Client: The target is a phage-related protein from Pseudomonadota: MKKISAHFFKTDSGNQPVKEWLLMLGDPDKKIIGQDIKSIEFGWPRDYQPPTLVKNLHGKVNEVRSNISDGRIARVLFAVIDQKMVLLHGFVKKSQKTPKADLDLAKSRLRDYERG
The starting nanobody is: QVQLVESGGGLVQAGGSLRLSCAASGRISSDYMVGWFRQAPGKERDIVAAIDLSRDITYYADSVKGRFTISRDNAKNTVYLQMNSLKPEDTAVYYCNAINFRYVFESGSQSWGQGTQVTVSS

Consultant: Every structure here is predicted, and every statement about binding is inferred from those structures rather than measured.

Client: Numbering the nanobody sequentially, what does Phe101Ser in CDR3 do?

Consultant: It is expected to hurt badly. Phe101 rests against the target's helical residues Gln35 and Lys38, whereas the serine mutant has no reliable placement. The ring's fit against that helix probably matters.

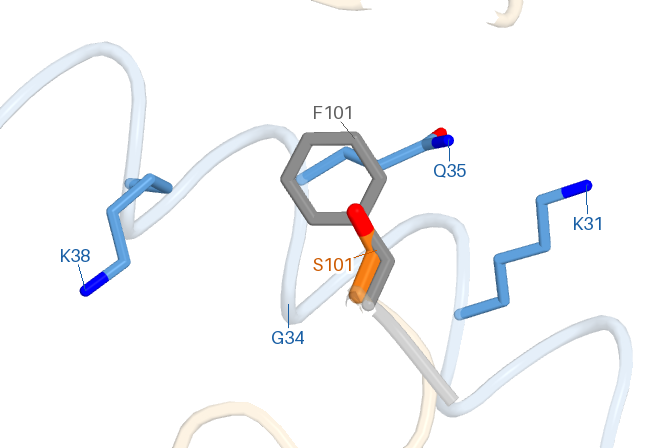
Phe101Ser, with the old side chain gray, the new one orange, and target residues Lys31, Gly34, Gln35 and Lys38 blue. The close-ups each come from a single predicted structure, whose polar contacts are dashed; the discussion ignores those that don't recur across predictions.

Client: What about Ser54Gly in CDR2?

Consultant: That is a predicted gain, and the mutant becomes the current lead. Ser54 hydrogen-bonds to target Gln35, while glycine makes no lasting contact. The binder's Asp52 and Arg55 bond to Gln35 instead, though its Tyr59 loses a hydrogen bond to target Ser39. Glycine's flexibility may let its neighbors settle more favorably.

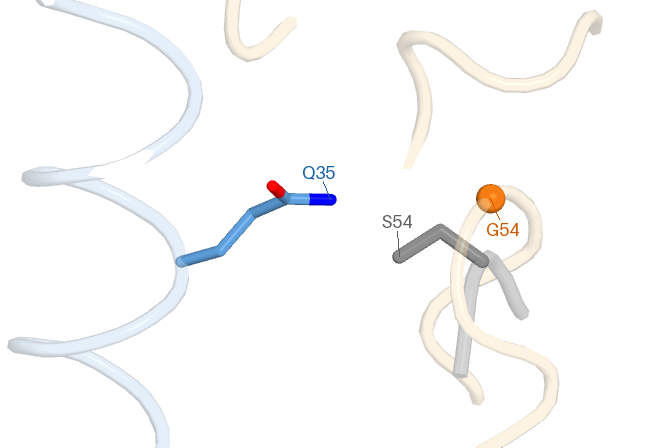
Ser54Gly beside target Gln35.

Client: With Gly54 in place, how does Asp31Tyr/Asp52Thr/Phe101His fare?

Consultant: Predicted affinity is much lower. In the current lead, Asp31 in CDR1 forms a salt bridge with target Lys31, Asp52 in CDR2 bonds to target Gln35, and Phe101 lies along the same helix. No dependable complex emerges for the mutant, and the blame cannot be divided among its mutations.

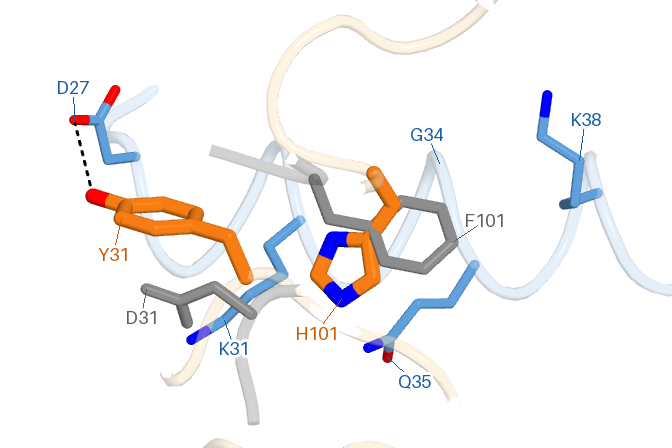
Phe101His and Asp31Tyr near target Lys31, Gln35 and Lys38.

Client: And Ile57Leu/Phe101Glu/Phe105Gln?

Consultant: A large predicted loss, with no clear binding arrangement. Ile57 in CDR2 only grazes target Gln49, but Phe105 in CDR3 sits against a hydrophobic patch including target Phe8, Leu22, Ile33 and Ile37. Replacing both rings with polar groups is a plausible cause, though this mutant isolates neither.

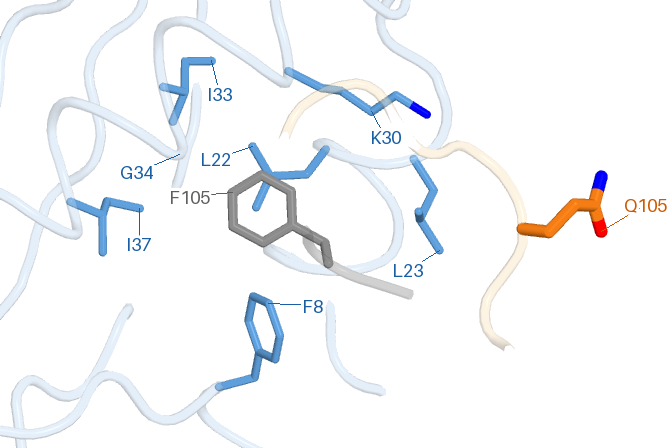
Phe105Gln from this mutant, overlaid on the current lead's pose, with target Phe8, Leu22, Ile33 and Ile37.

Client: What does Phe105Gln do alone?

Consultant: It is predicted to destabilize the complex severely. Without the ring on that patch, the nanobody can no longer be placed with confidence. A polar amide is presumably a poor partner for those greasy side chains.

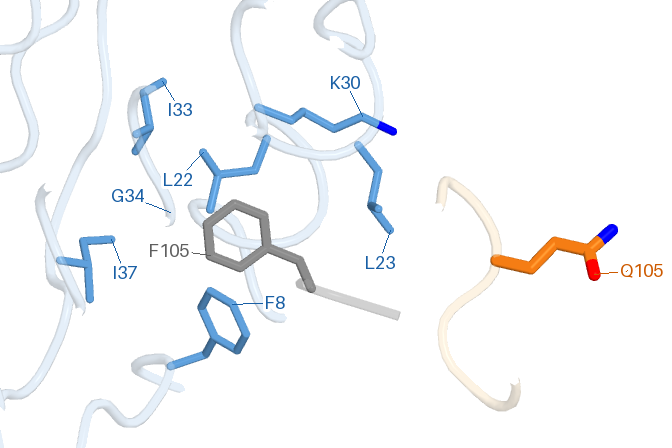
Phe105Gln overlaid on the current lead's pose, among target Phe8, Leu22, Ile33 and Ile37.

Client: How about Phe101Trp?

Consultant: This is expected to hurt greatly. Phe101 lies over target Gly34, among Lys31, Gln35 and Lys38, but tryptophan yields no trustworthy pose. A glycine leaves a shallow hollow on a helix, and the larger ring may not fit it.

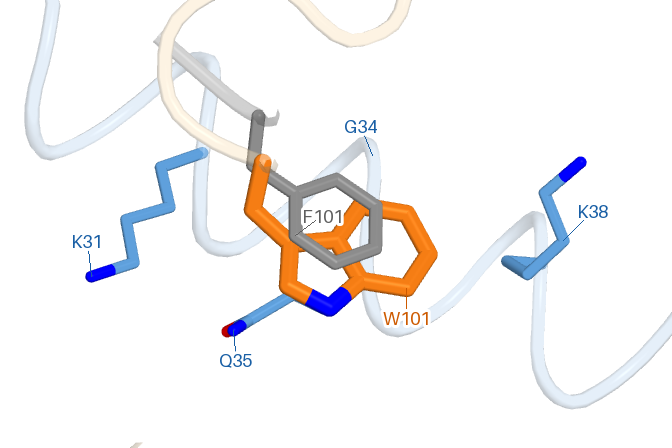
Phe101Trp with target Lys31, Gly34, Gln35 and Lys38.

Client: What happens with Asp31Leu?

Consultant: Predicted affinity is far lower. Leucine still touches target Lys31 but cannot form the salt bridge. The binder's Ser30 also loses its backbone hydrogen bond to that lysine, and Phe101 loses contact with it. The negative charge may hold Lys31 where these neighbors can reach it.

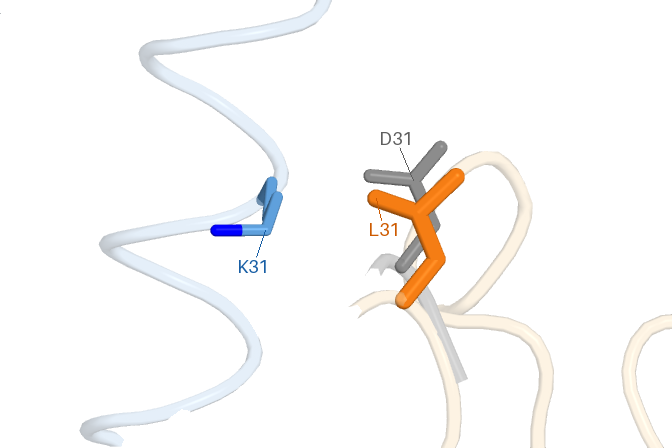
Asp31Leu beside target Lys31.

Client: And Ser30Glu/Phe101Ala/Val104Tyr?

Consultant: The predicted loss is large. In the current lead, Ser30 in CDR1 makes that backbone bond, and Val104 in CDR3 just brushes target Lys30 and Gly34. The mutant has no reliable pose. Removing the Phe101 ring could be enough to explain this, but the other mutations may contribute.

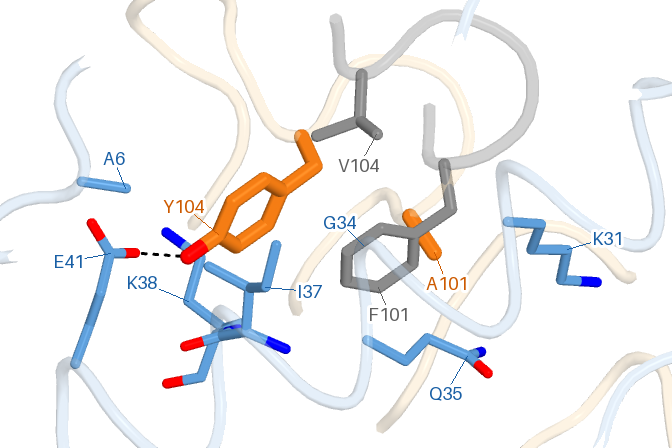
Val104Tyr and Phe101Ala near target Gly34, Gln35, Ile37 and Lys38.

Client: What of Asn100Asp/Phe101Leu/Arg102Phe, all in CDR3?

Consultant: Together they are predicted to destabilize the complex strongly. Asn100 has no persistent target contact, but Phe101 covers the helix and Arg102 forms a salt bridge with target Asp27. With no credible arrangement for the mutant, their separate effects are unknown.

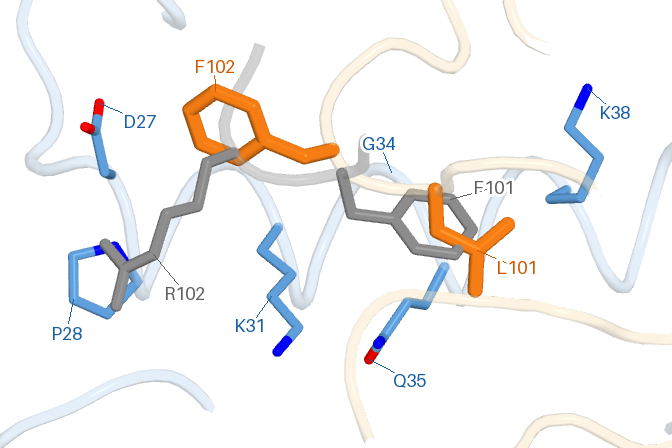
Phe101Leu and Arg102Phe with target Asp27, Lys31, Gln35 and Lys38.

Client: How does Ser30Lys/Tyr59Ser/Arg102Val compare?

Consultant: Its predicted affinity is much lower. Ser30's backbone bond gives way to a glancing contact with target Gln35. Tyr59 in CDR2 leans on target Ser39 and Phe42, whereas serine hardly reaches Phe42. Val102 trades the salt bridge for faint contacts, and Asp52 loses its bond to target Gln35. The cost may be spread across these changes.

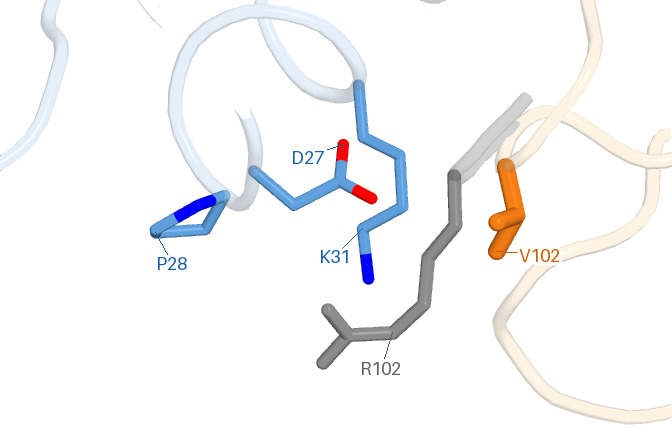
Arg102Val near target Asp27, Pro28 and Lys31.

Client: And Phe101Leu by itself?

Consultant: It is expected to hurt considerably. Leucine is hydrophobic too, yet putting it in place of the ring leaves no convincing complex. The surface around target Gly34 seems to need a flat shape that a branched side chain cannot supply.

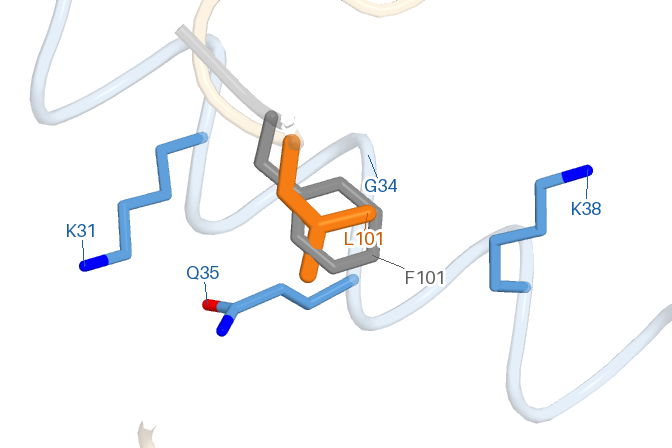
Phe101Leu superimposed on the current lead's pose, with target Lys31, Gly34, Gln35 and Lys38.

Client: What does Arg55Leu in CDR2 do?

Consultant: It brings a large predicted loss. Arg55 lies against target Gln35, hydrogen-bonds to it, and forms a salt bridge with target Asp36. Leucine can make neither polar interaction, which may be why the mutant's placement becomes uncertain.

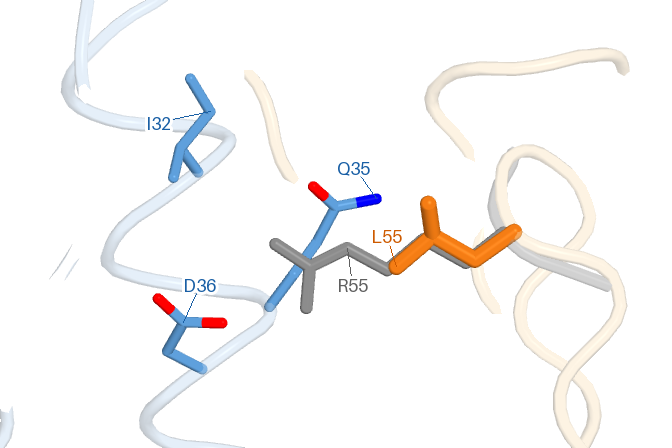
Arg55Leu superimposed on the current lead's pose, with target Ile32, Gln35 and Asp36.

Client: How about Phe101Tyr?

Consultant: Predicted affinity is lower, though the drop is smaller than with serine, leucine or tryptophan. Tyrosine keeps the contacts with target Lys31, Gly34, Gln35 and Lys38, so these do not explain the loss. Accommodating the added hydroxyl may carry a cost.

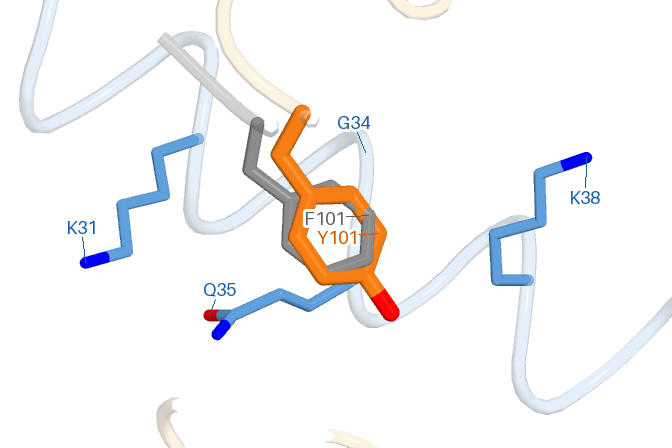
Phe101Tyr with target Lys31, Gly34, Gln35 and Lys38.

Client: And Asp52His?

Consultant: That is predicted to destabilize the complex greatly. Asp52 hydrogen-bonds to target Gln35, and the histidine mutant has no well-defined pose. Histidine can form hydrogen bonds too, so aspartate's compact size or charge probably matters.

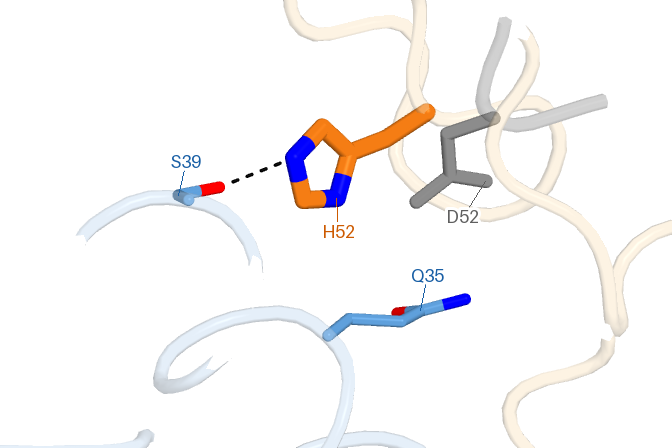
Asp52His near target Gln35 and Ser39.

Client: What happens with Phe105Asp?

Consultant: It is expected to hurt severely. The nanobody shifts, and of the ring's partners, aspartate retains only target Phe8. New contacts elsewhere, including a hydrogen bond from Tyr59 to target Ser39, do not compensate. As with glutamine, the hydrophobic patch appears to disfavor a polar group.

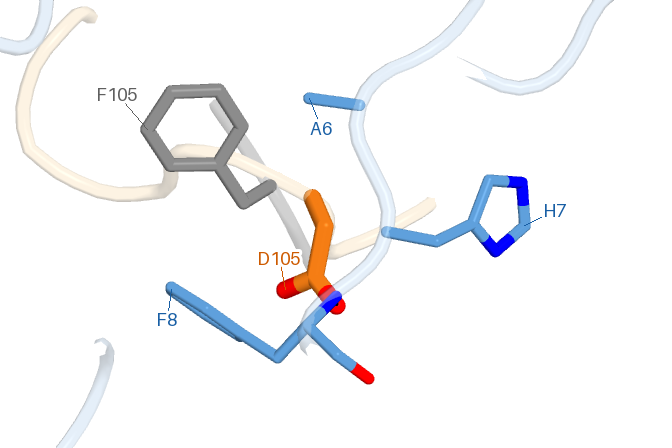
Phe105Asp, with the current lead overlaid on the mutant's pose, near target Ala6, His7 and Phe8.

Client: How does Ile57Thr/Arg102Met/Val104Gln fare?

Consultant: It is expected to help, and becomes the current lead. Thr57, like isoleucine, only skims target Gln49. Met102 gives up the salt bridge but rests against target Asp27 and Lys31. Where valine made only light contact, Gln104 hydrogen-bonds to the backbone of target Gly34 and lies against Gly34 and Lys38.

Meanwhile, Arg55 loses its hydrogen bond to target Gln35, and Phe105 loses contact with target Lys30 and Ile33. The new CDR3 contacts plausibly outweigh these losses, but no single mutation can be credited.

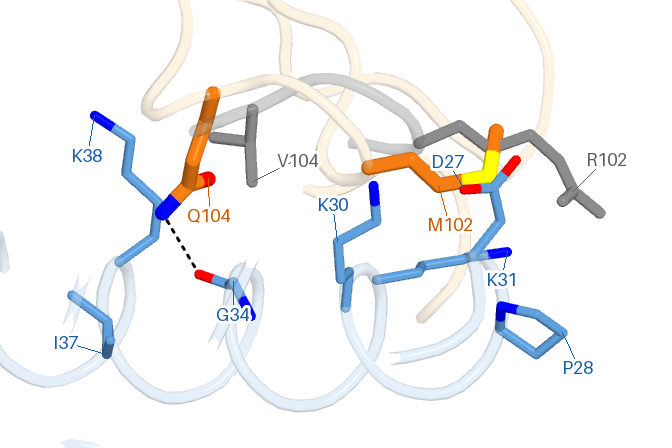
Arg102Met and Val104Gln with target Asp27, Lys31, Gly34 and Lys38.

Client: Which design is best overall?

Consultant: Ser54Gly/Ile57Thr/Arg102Met/Val104Gln, with a confidently modelled interface and much higher predicted affinity than the start. Its sequence is: QVQLVESGGGLVQAGGSLRLSCAASGRISSDYMVGWFRQAPGKERDIVAAIDLGRDTTYYADSVKGRFTISRDNAKNTVYLQMNSLKPEDTAVYYCNAINFMYQFESGSQSWGQGTQVTVSS

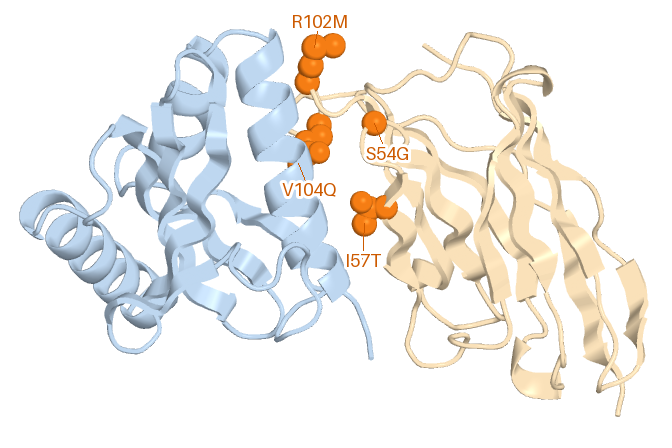
The whole final complex, with the target pale blue, the binder pale orange, and side chains that differ from the start as orange spheres.

Client: What does this target want from a binder?

Consultant: The predictions favor two phenylalanines in CDR3: Phe101 on the target helix around Gly34, and Phe105 on the patch formed by target Phe8, Leu22 and Ile37. They also favor matched polar partners along that helix, with Asp31 for target Lys31, Asp52 for target Gln35, and Arg55 for target Asp36. The binder's Met33, Ile47, Ala50 and Tyr59 gather around target Phe42, although no mutant tests them individually.

The predicted gains lie beside these anchors: glycine at binder position 54, and Thr57, Met102 and Gln104 as a set. The predictions argue against a smaller, larger or hydroxylated side chain at 101, a polar one at 105, histidine at 52, and trading the charge at 31 or 55 for a hydrophobic leucine.